The starting design is a 77-residue helical minibinder modelled against a DUF3601 domain-containing protein from Bacillota.

Target: MTGPKKIGFWSDLKAENIGKQRGFLYNGHKYRVIKDFIDYDGTTHNKGEVWTFLAYSFNYYDNGLQWFITFDGDEEWSIPLFLDDMEQQDIDSHPEVYIEVYN

Starting binder: SSEDEEAANAGLTEAQKRERRRRLRLFSLDLFVQHDNGEITRSEQKNELKAFIKEEGGSKRMVEKVEEFYDAVMAAQ

Co-folded model of the target and the binder:
Amino acid sequence: MTGPKKIGFWSDLKAENIGKQRGFLYNGHKYRVIKDFIDYDGTTHNKGEVWTFLAYSFNYYDNGLQWFITFDGDEEWSIPLFLDDMEQQDIDSHPEVYIEVYN
Amino acid sequence: SSEDEEAANAGLTEAQKRERRRRLRLFSLDLFVQHDNGEITRSEQKNELKAFIKEEGGSKRMVEKVEEFYDAVMAAQ
């Protein structure tokens, strides 16, 4: 996990490979981790972790995915995933196994 | 191709591959910030990223994909 940056630093970039919705992840919605996972920076995201999804980026040229999130509405973090790695790909392909909508 | 990717990864540990991808990811994001701030053009962004991939020992296919992506972006403007 990389950061922090001020909120919007990455998520508000005007870039063709940045989107506000991916699968059941929507800008401004909160999510809770329900199964531990390790991101591509080596950070463990433990069951019970809560954040707001802001945006994603997808790098076509290296299959790098990033979730841009905020814990507090003030700071932004990147959760990186590498989609050529099968363990990392599983997190993106089956996100309902690892995270859920948090109300 | 698989031969191209094997050559690019030859002699690297999994940790070294991860670190190279991390540097590439952060450099690419920094270029988007520079473009969004008006500091570089899309063409400069493309060329800087291709040069960085080559310097870091990334695959020829990765360089080709960068070219394809940014050429499509610029054609849509």

The binder's second helix makes most of the contacts. Its R22 and R25 form salt bridges with target D41, while L29 and V33 cover a hydrophobic patch of target F9, W10, L13 and F68. Helices 2, 3 and 4 gather around target Y61, and binder R42 pairs with target E16.

Nothing here was made or measured: all structures and binding effects are computed. Each step edits the best design so far, the incumbent. Residues belong to the binder unless marked as the target's.

## Step 1

Problem: What does E3P+V33I+Q34A do to the starting design?

Solution: Predicted affinity increases, and this becomes the incumbent. Only position 33 steadily touches the target. Isoleucine keeps valine's contacts with target F9 and L13 and may fill the space better, though the other edits could contribute.

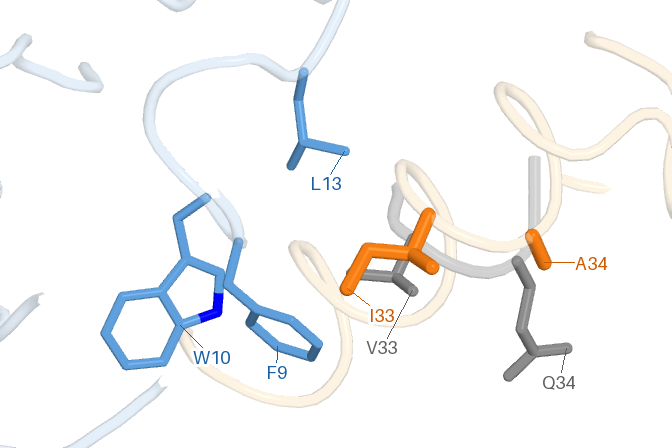
V33I and Q34A near target F9, W10 and L13, with old side chains gray, new ones orange and target residues blue. Throughout, dashed lines are the polar contacts of just the one model drawn; the text goes by what most predictions agree on, which may be fewer bonds.

## Step 2

Problem: How does R18T+L29Y+K65L fare?

Solution: Predicted binding is much weaker. Y29 gains hydrogen bonds to target S57 and Q66, and T18 and L65 keep their partners, but S28 loses its bond to target Y61. Tyrosine may be too bulky for leucine's place against target W10 and F68.

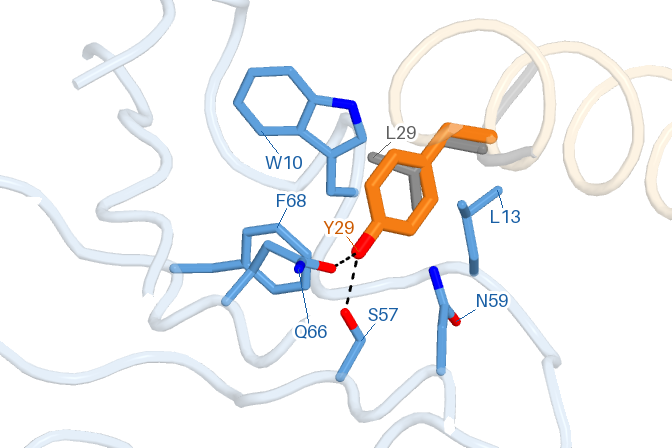
L29Y among target W10, S57, Q66 and F68.

## Step 3

Problem: What comes of L26F+F32Y?

Solution: The pair is predicted to be tolerated, without gain, so the incumbent stays. F26 reaches target W10 and Y32 hydrogen-bonds to target E16. Lost contacts, D36 with target L13 and F69 with target N17, may offset these additions.

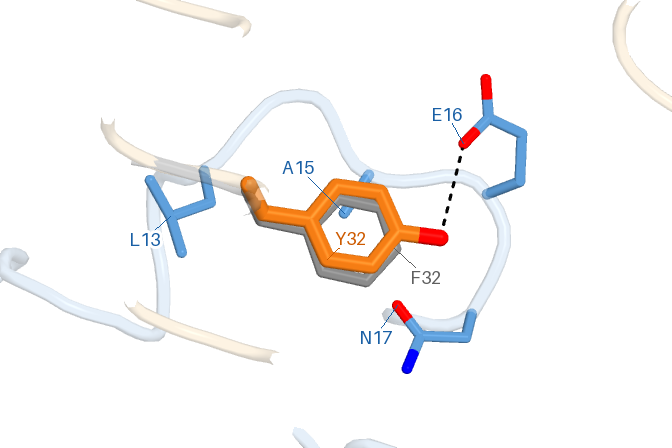
F32Y beside target A15, E16 and N17.

## Step 4

Problem: And S28P+K65H?

Solution: Predicted affinity decreases sharply. Proline cannot make serine's hydrogen bond to target Y61 and probably strains helix 2. H65 keeps lysine's contact with target Y60 but misses target Y61.

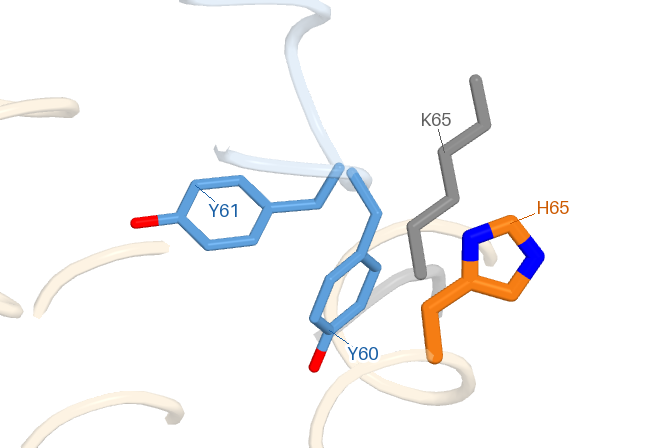
K65H beside target Y60 and Y61.

## Step 5

Problem: What is the effect of D36Q+K65R?

Solution: It is expected to enhance affinity, and both edits carry forward. In the incumbent, D36 simply rests against target L13 and K14; the longer glutamine can donate a hydrogen bond to that lysine's backbone. R65 keeps target Y60 and Y61, whose rings suit its flat, charged tip. Either edit could be responsible.

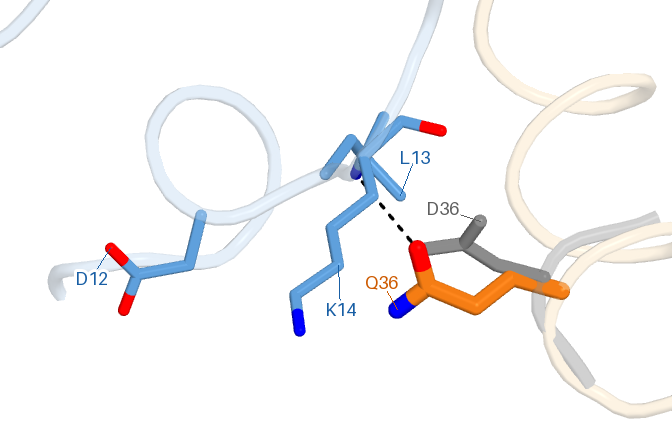
D36Q near target D12, L13 and K14.

## Step 6

Problem: How does the new incumbent respond to R42W+F69L?

Solution: Predicted binding is weaker. W42 gives up the salt bridge to target E16 and finds no lasting partner. L69 touches target Y61 instead of target E16 and Y60, so both edits withdraw from the same glutamate.

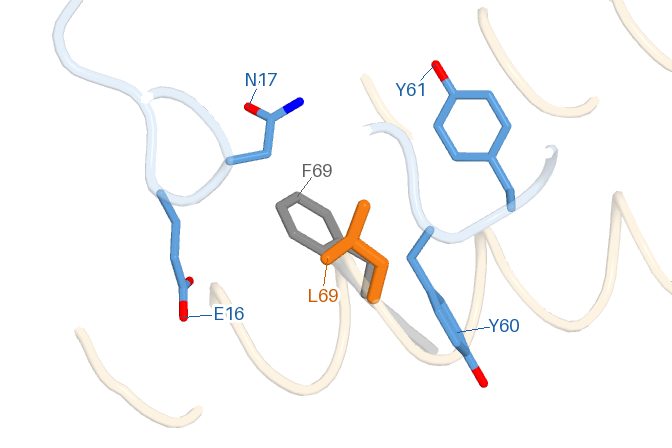
F69L with target E16, Y60 and Y61.

## Step 7

Problem: What happens with F32H+Q36W?

Solution: The combination is expected to reduce affinity. H32 gains a hydrogen bond to target N17, but W36 only leans on target L13 and K14. Losing glutamine's backbone bond may outweigh the gain.

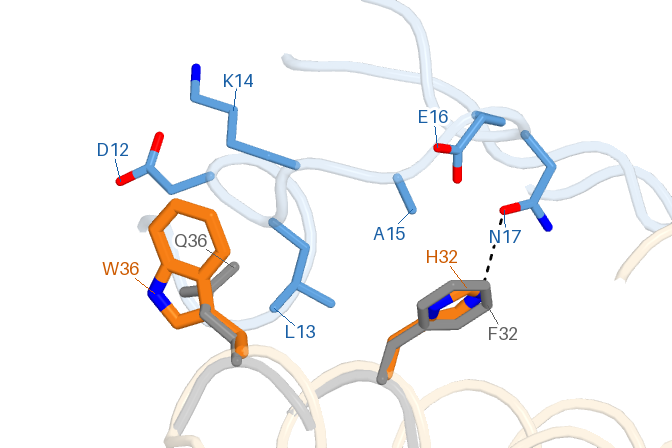
F32H and Q36W along target L13, K14, A15 and N17.

## Step 8

Problem: Where does R25K+S28Y+F32W lead?

Solution: It is predicted to be severely damaging. K25 keeps the salt bridge to target D41 but leaves target P80. Y28 gives up serine's bond to target Y61 and, like W32, hydrogen-bonds to target N17. Two large rings may crowd that loop.

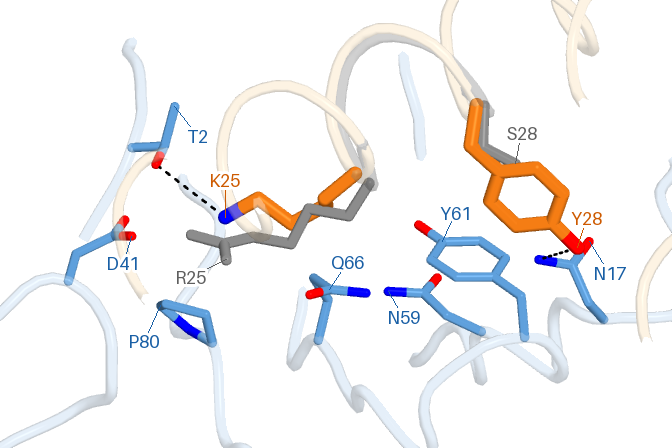
R25K and S28Y with target N17, D41, Y61 and P80.

## Step 9

Problem: What about R18E+L26Y+M62N?

Solution: Predicted affinity decreases steeply. Y26 adds hydrogen bonds to target T2, Q66 and S78, but R25 loses target D41 and P80, perhaps displaced by the ring. N62 only grazes target Y61, which methionine covered, and E18 puts negative charge near an acidic loop.

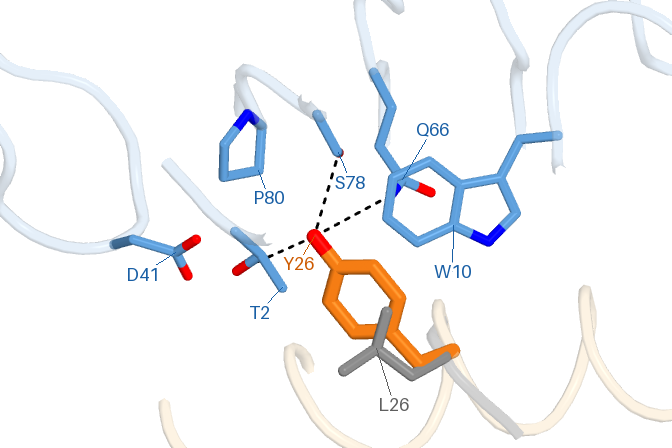
L26Y near target T2, W10, Q66 and S78.

## Step 10

Problem: What follows from R21Y+L29V?

Solution: Predicted binding is far weaker. Y21 lacks arginine's hydrogen bond to target Y40 and its contact with target F82. The shorter V29 no longer reaches target F68, and I33 and Q36 slip off target L13, suggesting a looser hydrophobic patch.

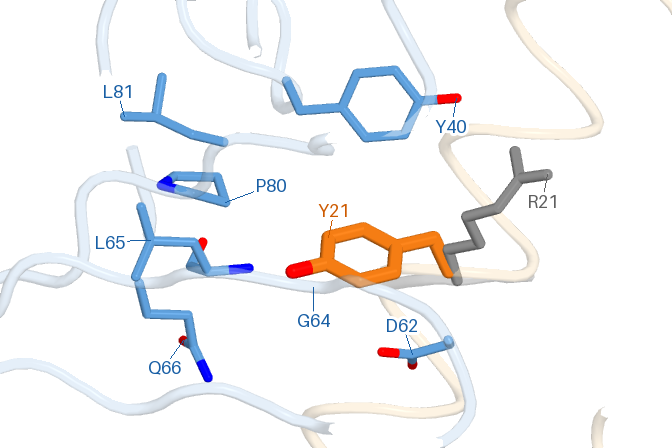
R21Y with target Y40, D62 and G64.

## Step 11

Problem: How does R18Q+L29K+F69Y turn out?

Solution: It is expected to reduce affinity greatly. The binder has no reliable modelled position, so its new contacts cannot be read. A charged lysine facing target W10 and F68 is a plausible, unproven cause.

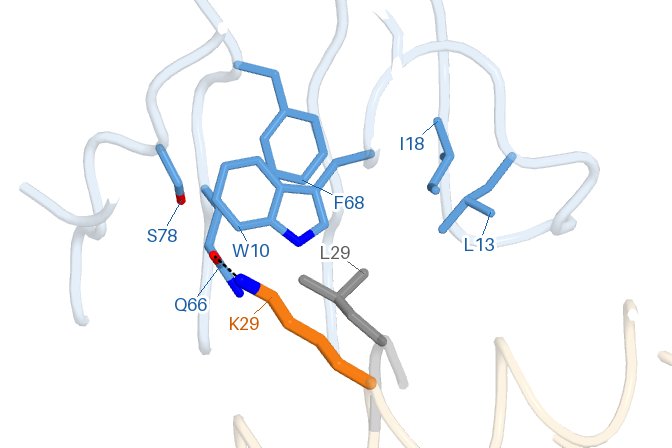
L29K near target W10, L13 and F68.

## Step 12

Problem: What does R18V+L24I+I33V change?

Solution: Predicted affinity is about the same, and the incumbent stands. V18 still meets target Y40, I24 target Y61, and V33 target F9 and L13. Similar hydrophobic side chains seem acceptable at 24 and 33, which cautions against crediting step 1 to V33I alone.

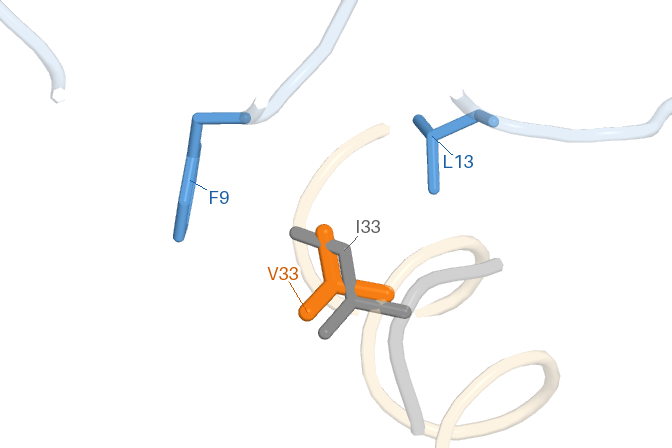
I33V against target F9 and L13.

## Step 13

Problem: What is the result of L29I+Q36I?

Solution: The pair is predicted to be highly damaging. I29, branched near the backbone like valine, keeps target W10 but loses target F68. I36 stays on target L13 but cannot hydrogen-bond to the target K14 backbone.

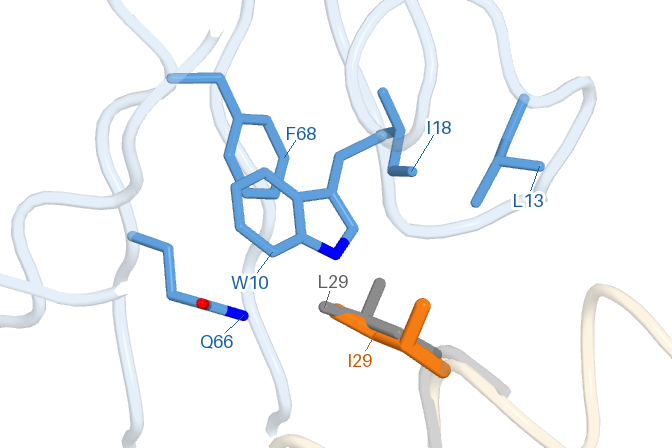
L29I near target W10 and F68.

## Step 14

Problem: And R18A+Q36I?

Solution: Predicted affinity decreases. A18 still touches target Y40, while I36 again lacks the backbone bond. The drop is smaller than in step 13, suggesting that L29I adds a cost of its own.

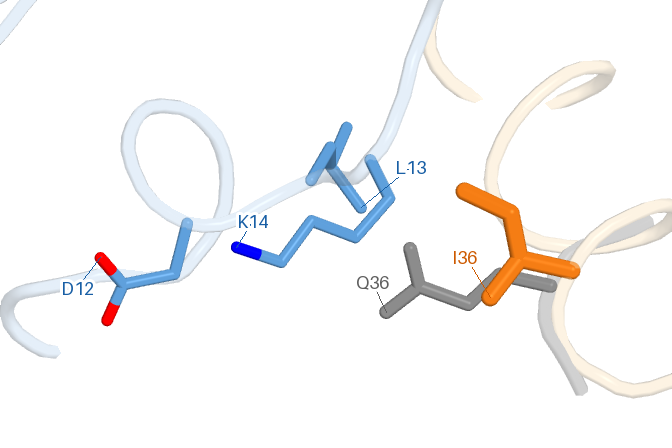
Q36I beside target L13 and K14.

## Step 15

Problem: How does R25T+F69R+Y70W compare?

Solution: Predicted binding is much weaker. The short, neutral T25 hydrogen-bonds to target N59 but abandons target D41 and P80. R69 and W70 both engage target Y60, apparently too little compensation, while positions 69 and 73 lose target E16.

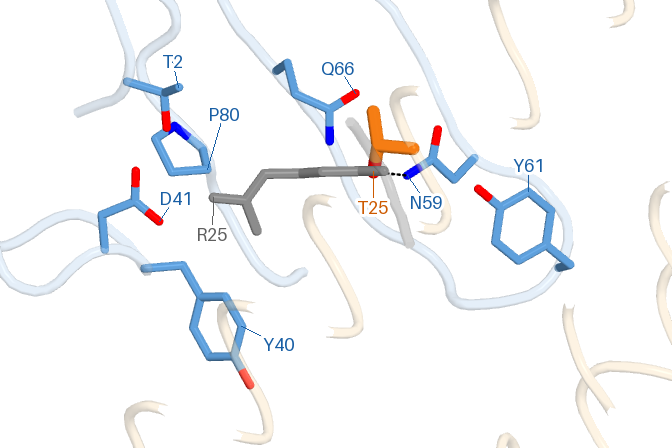
R25T with target D41, N59, Q66 and P80.

## Step 16

Problem: What does L24M+L29Y+L49K bring?

Solution: Predicted affinity decreases markedly. M24 and K49 hardly reach target Y61, whose ring both leucines covered. Y29 again bonds to target S57 and Q66, and again the design suffers, suggesting that these bonds cannot replace leucine's fit.

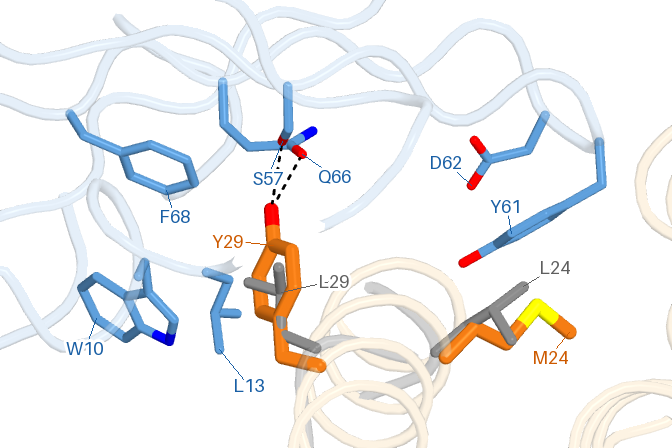
L29Y and L24M with target W10, Y61, Q66 and F68.

## Step 17

Problem: What happens under L24H+R42Y+R65H?

Solution: This set is expected to reduce affinity. H24 largely loses target Y61, and Y42 swaps the salt bridge to target E16 for a neutral, probably weaker, hydrogen bond. H65 still touches target Y60 and Y61.

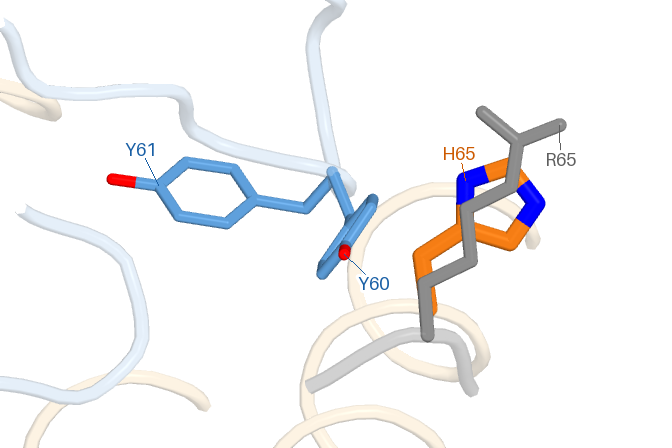
R65H beside target Y60 and Y61.

## Step 18

Problem: What comes of R18I+I33D+Q36F?

Solution: Predicted binding is far weaker. D33 brings charge to the hydrophobic patch and loses target F9. F36 drops target L13 and the backbone bond, and I18 shifts from target Y40 to D41. L29 also leaves target W10, suggesting wider disruption.

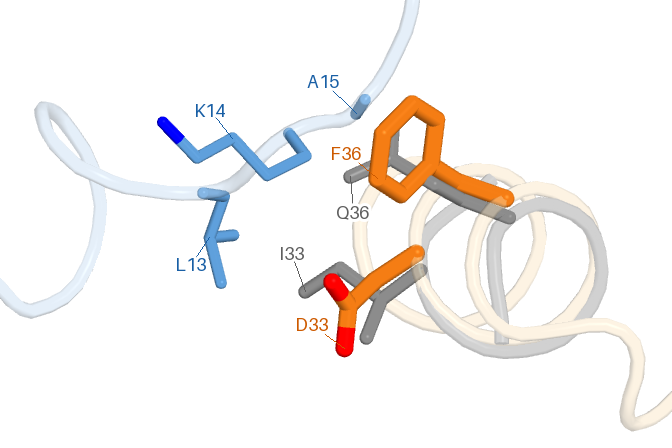
I33D and Q36F near target L13, K14 and A15, with the old binder laid onto the new pose.

## Step 19

Problem: How does F32N+E67D fare?

Solution: It is predicted to be advantageous and becomes the incumbent. N32 keeps target A15 and hydrogen-bonds to target N17, where phenylalanine only made contact. Histidine and tryptophan formed that bond too, in poorer designs, so small size may matter. I53 now meets target Y61 and E68 bonds to target Y60. Position 67 has no stable target contact, but an indirect effect remains possible.

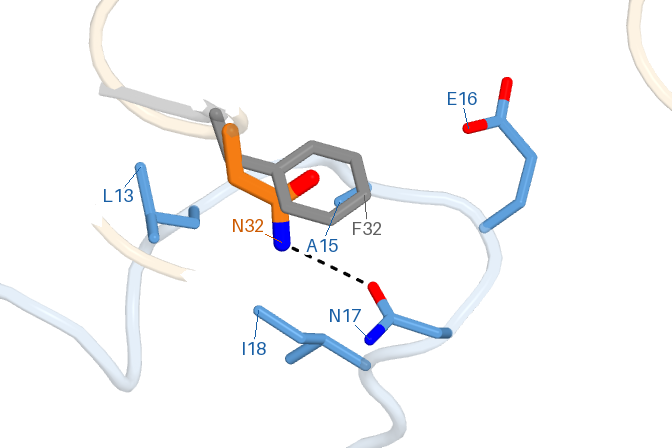
F32N beside target A15, E16 and N17.

## What this target wants

The best design comes from step 19 and carries E3P+F32N+V33I+Q34A+D36Q+K65R+E67D. Its predicted binding is far stronger than the starting design's, with a confidently modelled interface.

Final binder: SSPDEEAANAGLTEAQKRERRRRLRLFSLDLNIAHQNGEITRSEQKNELKAFIKEEGGSKRMVERVDEFYDAVMAAQ

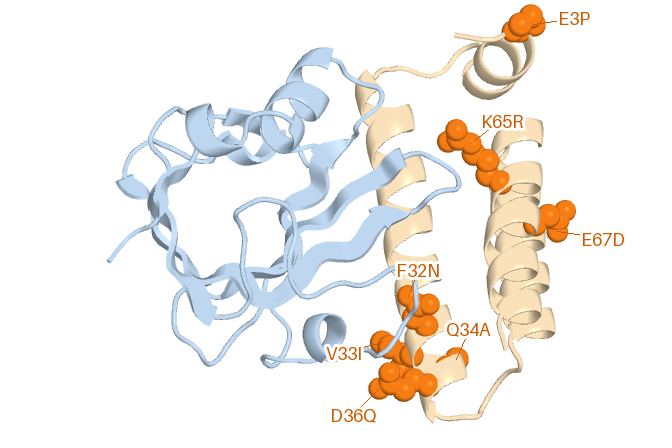
The final complex, target pale blue and binder pale orange, with side chains that differ from the start as orange spheres.

Because edits came in groups, single-position lessons are inferences. The predictions favor leucine at 29 against target W10 and F68, with isoleucine or valine at 33 against target F9 and L13. They also favor hydrophobic cover for target Y61 from L24, L49, I53, M62 and V66, with a small serine at 28 and R65 and F69 alongside target Y60.

Around these patches, the favored side chains are polar: arginines at 21, 25 and 42 for target D62, D41 and E16, asparagine at 32 for target N17, and glutamine at 36 for the target K14 backbone. Position 18 seems less demanding, since valine is tolerated.

The predictions argue against replacing L29, putting charge into either hydrophobic patch, placing proline or a large ring at 28, and giving up the salt bridges. Extra hydrogen bonds repeatedly fail to rescue designs that lose these features.